A tryptophan on one of the target's helices is the landmark of this site, with side chains from the binder's first and second helices gathered around it. The target is a DUF2489 domain-containing protein from Pseudomonadota, and the design is a 90-residue minibinder. All structures and outcomes are computed rather than measured, so each verdict on binding is a prediction drawn from a modelled interface.

Target sequence: MDKPDWVTNEASWIKTCKKVVARARDLEENRIGVIVCAREMCKLAFWLRAEDDQDFKVFRDIDSDSAHLPAGQERQRWAQSALQREDVKIAEVENAWHSAAIKAAQSLKQKYESHEKHT

Starting binder: MAEISKEMLEFFKKEVEEIKKEAEEFGVDVTDLGVLFVLAKALFGLSPKMSPALLVKVLKELVPELSDEDIEKVVKSIYKEHAEYFKEDN

In silico complex, binder last:
């Protein structure tokens, strides 16, 4: 992805592009789940002014289904009995979206990886 | 839980400061409605069972630059989007 004209801080833009690639790899390698990945991708899309990108929209849709679910670090503050109930819902969202999330992540990785590759 | 602990408030402060830093790096004013949406979604995700009134109060305290009207509108939108997940479990 070539640097847009609106970017005034190139280093921050490059760093954010690298984050897109890193989160996509994290999902592919099962280091993060679909819900956590979607939360991160939505924020990155906002900073990159790329919310209209079809691949970022996949993560926007996942986040709409799941932002209220305790899939991330907030789990530490939830009662164990509540987590047991919510984990059923989490698994349903993860399973329903896994294939679409992987495809979108692979596409975003390809779009943004030019800043990690040299030559 | 209708109230937040001092420890939870500290987590919120750290998240707000990180997002403010990111906005500055991209040349976006912290009073931008899009930035407010990012802030409100981030805090919602940390404690989604928090009441919308409490989230509004927290945002007013942590980001006094924002208008009360904008905060209330954005928070209402987030809770409306997720409302059906809370109606029957609360």
């Amino acid at each position: 992805m070539d640097k847009p004209d609106w970017v005034t801080n190139e280093a921050s833009w490059i760093k954010t592009c690298k984050k897109v690639v890193a989160r996509a790899r994290d999902l592919e390698e099962n280091r993060i789940g679909v819900i956590v990945c979607a939360r991160e991708m939505c924020k990155l899309a906002f900073w990159l002014r790329a919310e209209d990108d079809q691949d970022f929209k996949v993560f926007r849709d996942i986040d709409s289904d799941s932002a209220h679910l305790p899939a991330g670090q907030e789990r530490q503050r939830w009662a164990q009995s509540a987590l047991q109930r919510e984990d059923v819902k989490i698994a349903e969202v993860e399973n329903a979206w896994h294939s679409a999330a992987i495809k979108a992540a692979q596409s975003l990785k390809q779009k943004y990886e030019s800043h990690e590759k040299h030559t | 839980m209708a109230e937040i602990s001092k420890e939870m408030l500290e987590f919120f402060k750290k998240e707000v400061e990180e997002i403010k830093k990111e906005a500055e790096e991209f040349g976006v004013d912290v009073t931008d409605l899009g930035v407010l949406f990012v802030l409100a979604k981030a805090l919602f995700g940390l404690s989604p069972k928090m009441s919308p009134a409490l989230l509004v109060k927290v945002l007013k305290e942590l980001v006094p630059e924002l208008s009360d009207e904008d905060i209330e509108k954005v928070v209402k939108s987030i809770y409306k989007e997720h409302a059906e997940y809370f109606k029957e479990d609360n």

That tryptophan is target W47, initially contacted by binder I19, E22, A23, F26 and V35. Elsewhere, the binder's second and fourth helices meet target A67 and H68, and a binder loop rests on target W78. Each round mutates the baseline, meaning the best binder so far.

## Round 1: M8L and F11M

With M8L and F11M, both in helix 1, the modelled interface improves. Leucine lies against target R77 as methionine did. F11 only grazed R77, whereas the more flexible M11 reaches target Q73, which binder L46 now also contacts. Better packing here may explain the gain, but neither mutation can be credited alone. Both enter the baseline.

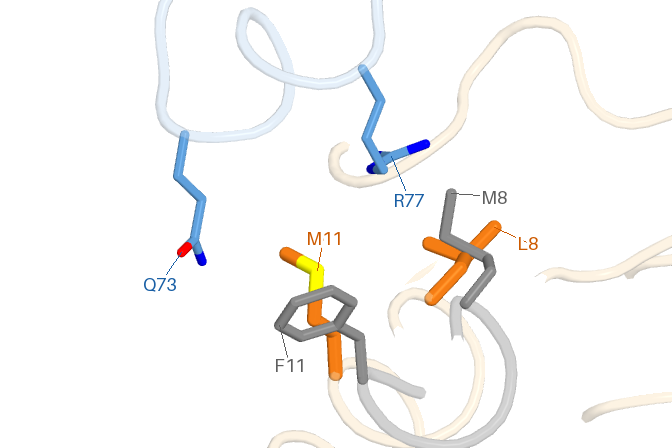
M8L and F11M beside target Q73 and R77, with old side chains in gray, new ones in orange and target residues in blue. Throughout, dashed lines are the polar contacts of just the one model drawn; the text goes by what most predictions agree on, which may be fewer bonds.

## Round 2: A23E

A23E, in helix 1, comes out far behind in the prediction. Alanine sits against target W47, but the variant cannot be placed reliably, so its contacts are unknown. A plausible reading is that the space beside the indole ring is too tight for a larger side chain. The baseline keeps A23.

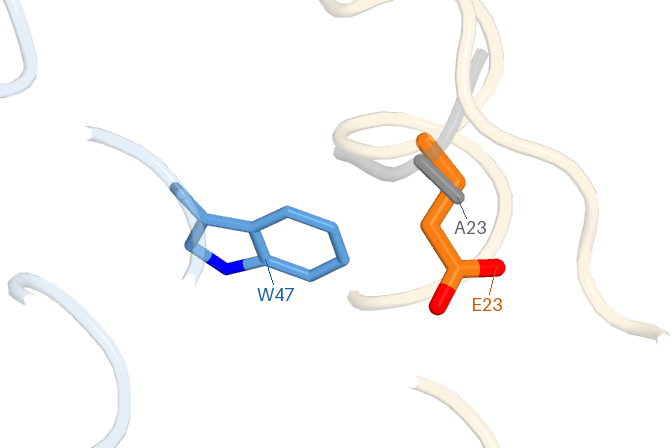
A23E near target W47, with the variant laid onto the earlier design's pose.

## Round 3: F26M

F26M, in helix 1, is predicted to boost binding. Methionine retains phenylalanine's contacts with target W6, S12, W13, T16 and W47, and a backbone hydrogen bond to target R49 appears. Binder V28 also settles against target F46 and W47. A flexible nonpolar chain may let this segment seat better than a rigid ring does, apparently outweighing the loss of the contacts with target Q73 and of binder E25's salt bridge to target K15. M26 is carried forward.

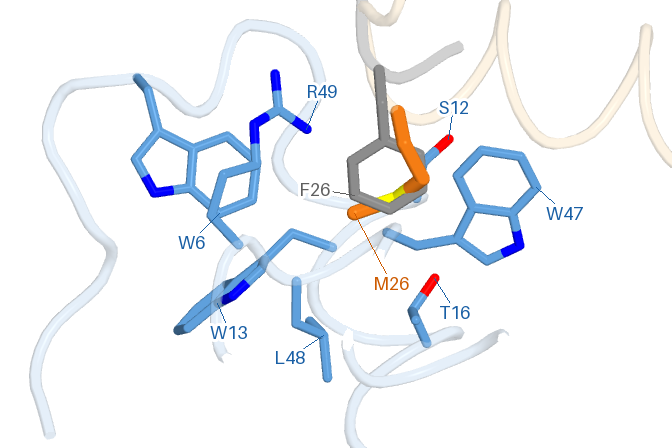
F26M among target W6, S12, W13, T16, W47, L48 and R49.

## Round 4: P48S

The loop mutation P48S is predicted to be deleterious. Proline rests against target H68 and W78. Serine trades that packing for a hydrogen bond to W78, while binder L46 gains a backbone hydrogen bond to target R77. These bonds seem a poor substitute for proline's compact ring and its restraint on the loop, and P48 stays.

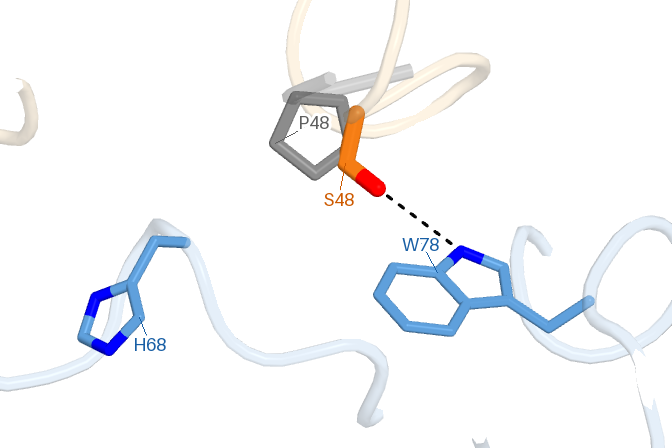
P48S beside target H68 and W78.

## Round 5: G45S

G45S, in helix 2, comes out ahead in the prediction. Glycine made only marginal contact with target A67 and E74. Serine touches target R39 and hydrogen bonds to the backbone of A67, and binder M11 and L46 regain target Q73. A small hydroxyl appears well matched to this backbone site, and replacing glycine may also steady the helix. S45 joins the baseline.

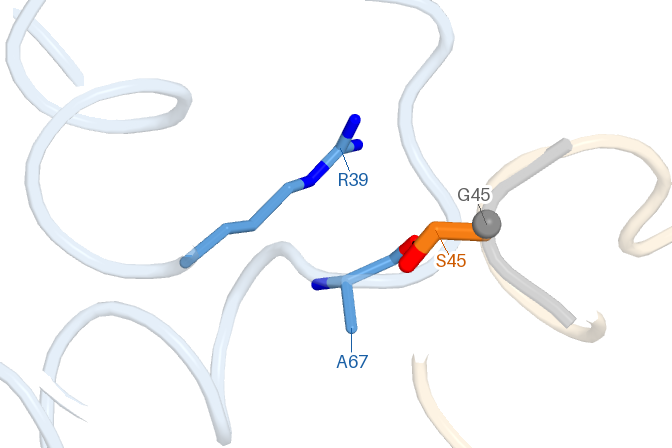
G45S beside target R39 and A67.

## Round 6: A23N and D32R

With A23N in helix 1 and D32R in a loop, the modelled interface deteriorates sharply. Asparagine hydrogen bonds to target W47 in place of alanine's packing, but binder E22 loses its hydrogen bond to that ring, V28 loses contact with it, and M26 loses its bond to target R49. D32 hardly reached target F46, while R32 brings positive charge close to target R49. Crowding and repulsion could both contribute, and neither mutation is kept.

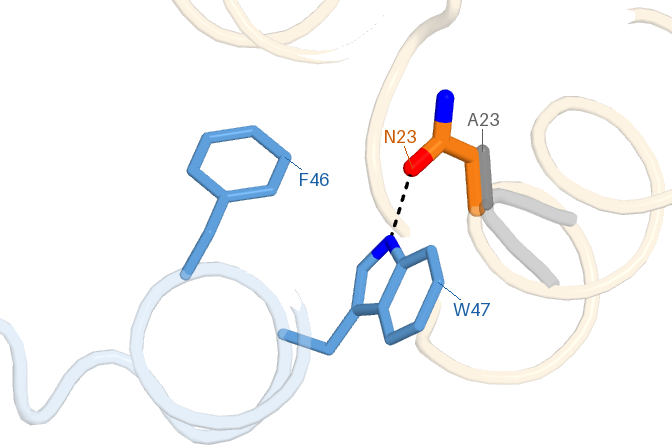
A23N beside target F46 and W47.

## Round 7: I19L and F44Y

Pairing I19L in helix 1 with F44Y in helix 2 is predicted to diminish binding. Both positions keep their target partners, W47 for residue 19 and A67 and H68 for residue 44. Binder V35 gains contact with W47 as V28 loses target F46. These modest shifts do not clearly explain the result or single out either mutation. The baseline is unchanged.

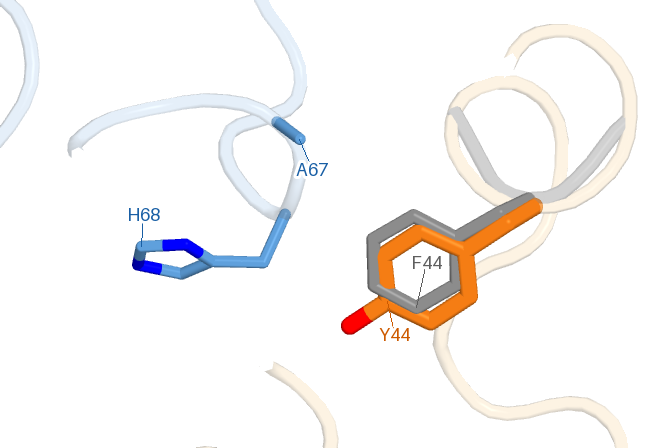
F44Y beside target A67 and H68.

## Round 8: A23K

A23K is predicted to be strongly deleterious. Lysine still touches target W47, but its neighbours rearrange. Binder M26 loses its backbone bond to target R49 and V28 leaves target F46, while new contacts form with target W6, T8 and K43. Since both charges fare badly at this helix 1 position, size looks a likelier problem than the sign of the charge. Alanine remains.

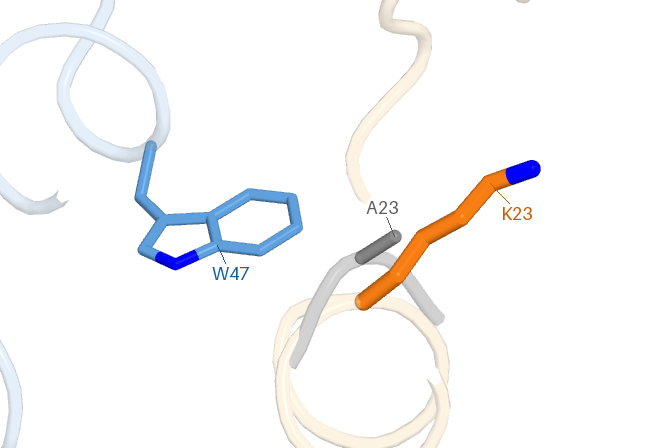
A23K beside target W47.

## Round 9: F44Q

F44Q, in helix 2, falls far behind the baseline in the prediction. Phenylalanine covers target A67 and H68, whereas glutamine finds no stable partner, and neighbouring binder S45 loses its hydrogen bond to A67. The aromatic ring probably supplies a broad packing surface and helps hold the serine in position. F44 is retained.

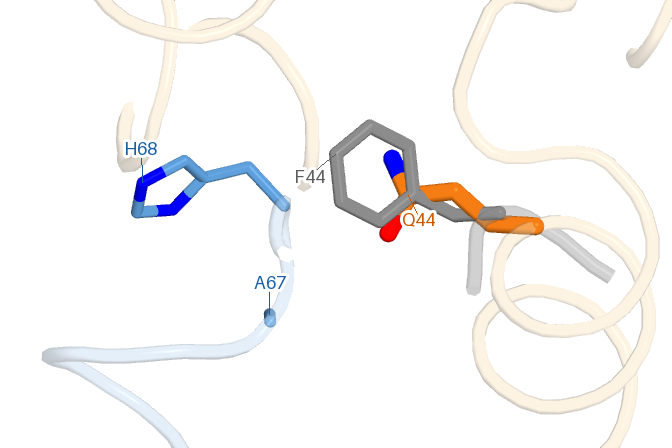
F44Q beside target A67 and H68.

## Round 10: M26K and L46P

Together, M26K in helix 1 and L46P in helix 2 are predicted to diminish binding greatly. Lysine hydrogen bonds to target S12 and T16 and still touches W47, but gives up methionine's contacts with target W6, W13 and R49. Proline loses leucine's packing against target Q73 and its backbone bond to R77. A charge among tryptophans and a proline in a helix are both plausible liabilities, though their effects cannot be separated here. Both are discarded.

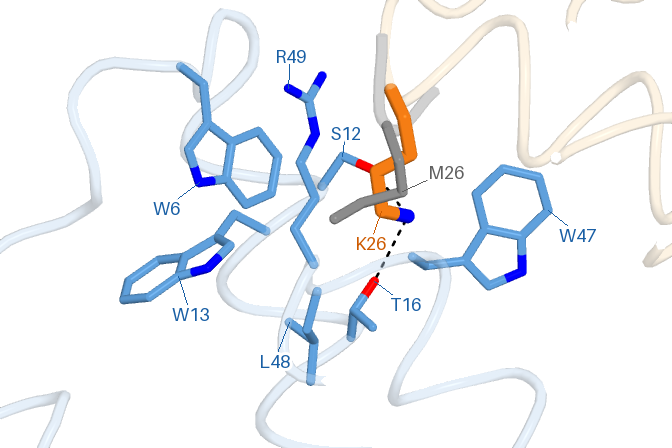
M26K among target W6, S12, W13, T16, W47, L48 and R49.

## Round 11: H82R

H82R, in helix 4, makes the modelled interface deteriorate markedly. Histidine fits against target S64 and A67 and hydrogen bonds to H68, while arginine merely brushes target D63 and A67. Binder S45 also loses its bond to A67, and M11 loses target Q73 and R77. The long, charged chain seems unable to reproduce the compact ring's fit, so H82 stays.

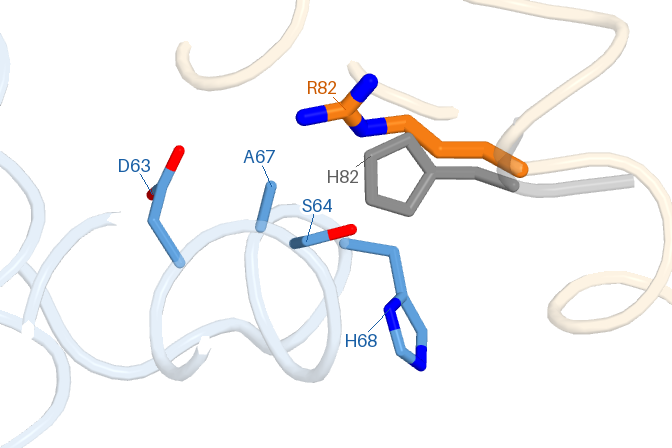
H82R near target D63, S64, A67 and H68.

## Round 12: A23I

A23I, in helix 1, comes out far behind in the prediction and is dropped. Isoleucine preserves contact with target W47, and binder V38 gains it, yet M26 loses its bond to target R49 and S45 leaves target R39. That even a nonpolar replacement fares so poorly strengthens the inference that position 23 has little spare room.

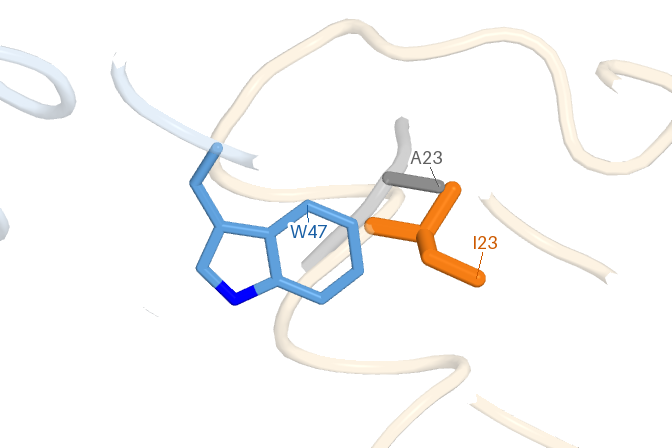
A23I beside target W47.

## Round 13: P48L

P48L is predicted to be highly deleterious. Leucine keeps proline's contacts with target H68 and W78 and extends to target L69, P70 and E74. However, binder M11 parts from target Q73 and R77, and S45 from target R39. Taken with P48S, this suggests that proline's shaping of the loop matters more than extra local contact. The baseline keeps it.

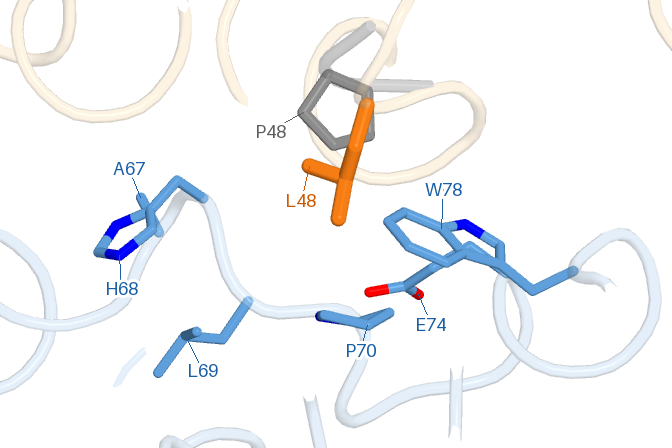
P48L among target A67, H68, L69, P70, E74 and W78.

## Round 14: H82L

With H82L, the modelled interface deteriorates severely. Leucine scarcely reaches target H68 from helix 4, and histidine's hydrogen bond and its packing against target S64 and A67 disappear. As with arginine, binder S45 loses its bond to A67. Histidine's flat shape and polar nitrogens seem to offer something that nonpolar bulk does not, and it remains in place.

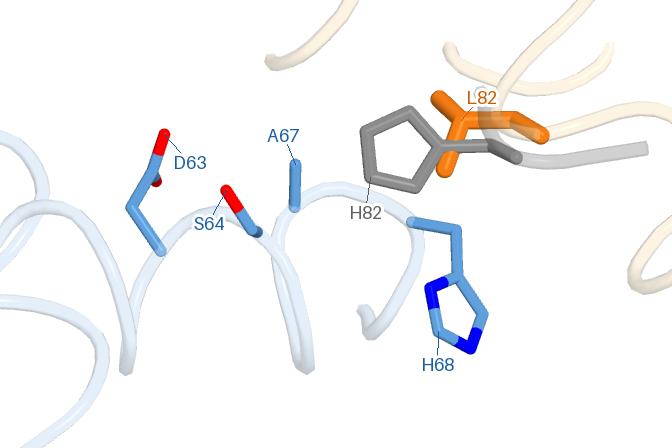
H82L near target D63, S64, A67 and H68.

## Round 15: L46Y and K49I

L46Y in helix 2 and K49I in the following loop are jointly predicted to diminish binding substantially. Tyrosine lies against target E74 and R77, without leucine's contact with Q73 or its backbone bond to R77. Isoleucine gives up lysine's packing against target W78, perhaps for lack of reach, and binder M11 loses Q73 and R77. Either mutation could be responsible, and neither is adopted.

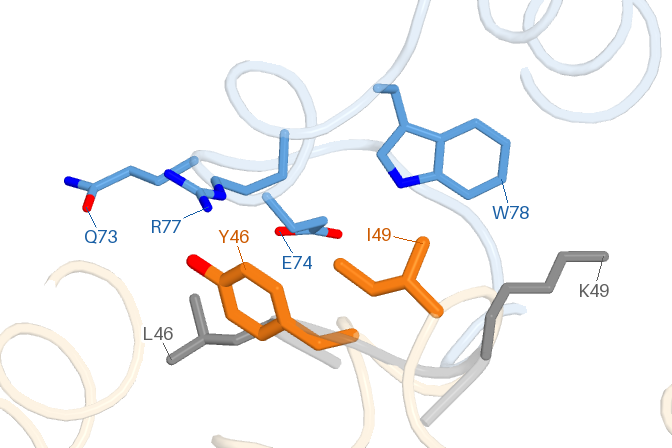
L46Y and K49I near target Q73, E74, R77 and W78.

## Round 16: L8E and E22L

The helix 1 pair L8E and E22L finishes far behind in the prediction. E8 makes little contact with target R77 despite their opposite charges. L22 still touches target W47, but cannot form glutamate's hydrogen bond to it or the salt bridges to target K19 and K43. Losing that polar network is a plausible cost, although its share is not isolated. The baseline stands.

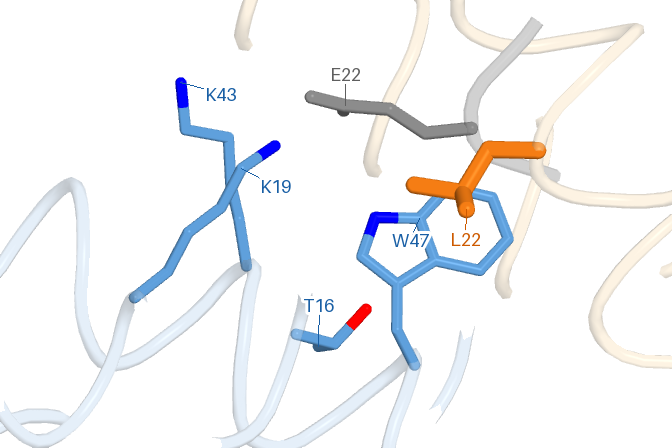
E22L near target T16, K19, K43 and W47.

## Round 17: G34R

G34R, in helix 2, is predicted to be strongly deleterious. Arginine lies against target F46, which glycine only skimmed, but binder V35 loses its own contact with that ring. The bulky chain may displace its neighbour, though this exchange hardly explains so large a drop. G34 is kept.

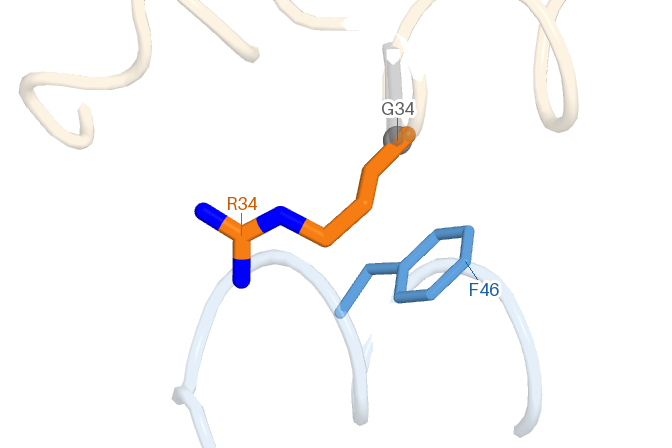
G34R beside target F46.

## The resulting design

The best design is the baseline from round 5, carrying M8L, F11M, F26M and G45S. It comes out far ahead of the starting binder in the prediction, and its interface is modelled with confidence.

Final binder: MAEISKELLEMFKKEVEEIKKEAEEMGVDVTDLGVLFVLAKALFSLSPKMSPALLVKVLKELVPELSDEDIEKVVKSIYKEHAEYFKEDN

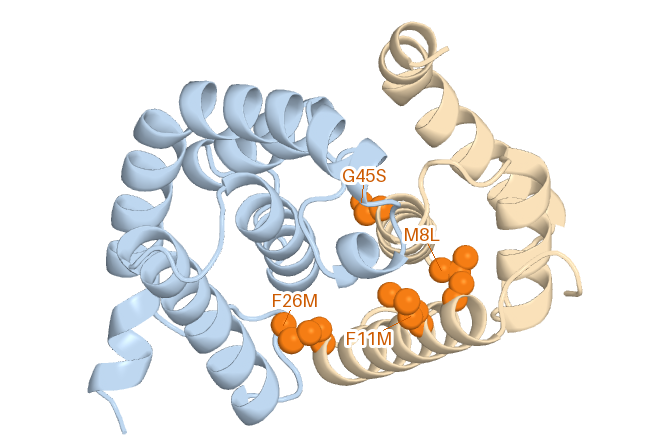
The whole final complex, with the target in pale blue, the binder in pale orange and side chains that differ from the start as orange spheres.

Around target W47, the predictions favor a close fit: a small alanine at binder position 23 and a flexible, nonpolar methionine at 26. Binder E22 links W47 to target K19 and K43, although it is never tested alone.

Around target A67 and H68, they favor phenylalanine at binder position 44, a serine at 45 that bonds to the target backbone, proline at 48 and histidine at 82. Along target Q73, R77 and W78, the favored design uses nonpolar L8, M11 and L46 and the long chain of K49, with support only from paired mutations.

The predictions disfavor enlarging binder A23, putting arginine at 34, and removing the rings at 44, 48 or 82. A new hydrogen bond or broader local packing is no guarantee of a predicted gain, so each mutation is best judged together with what happens to its neighbours' contacts.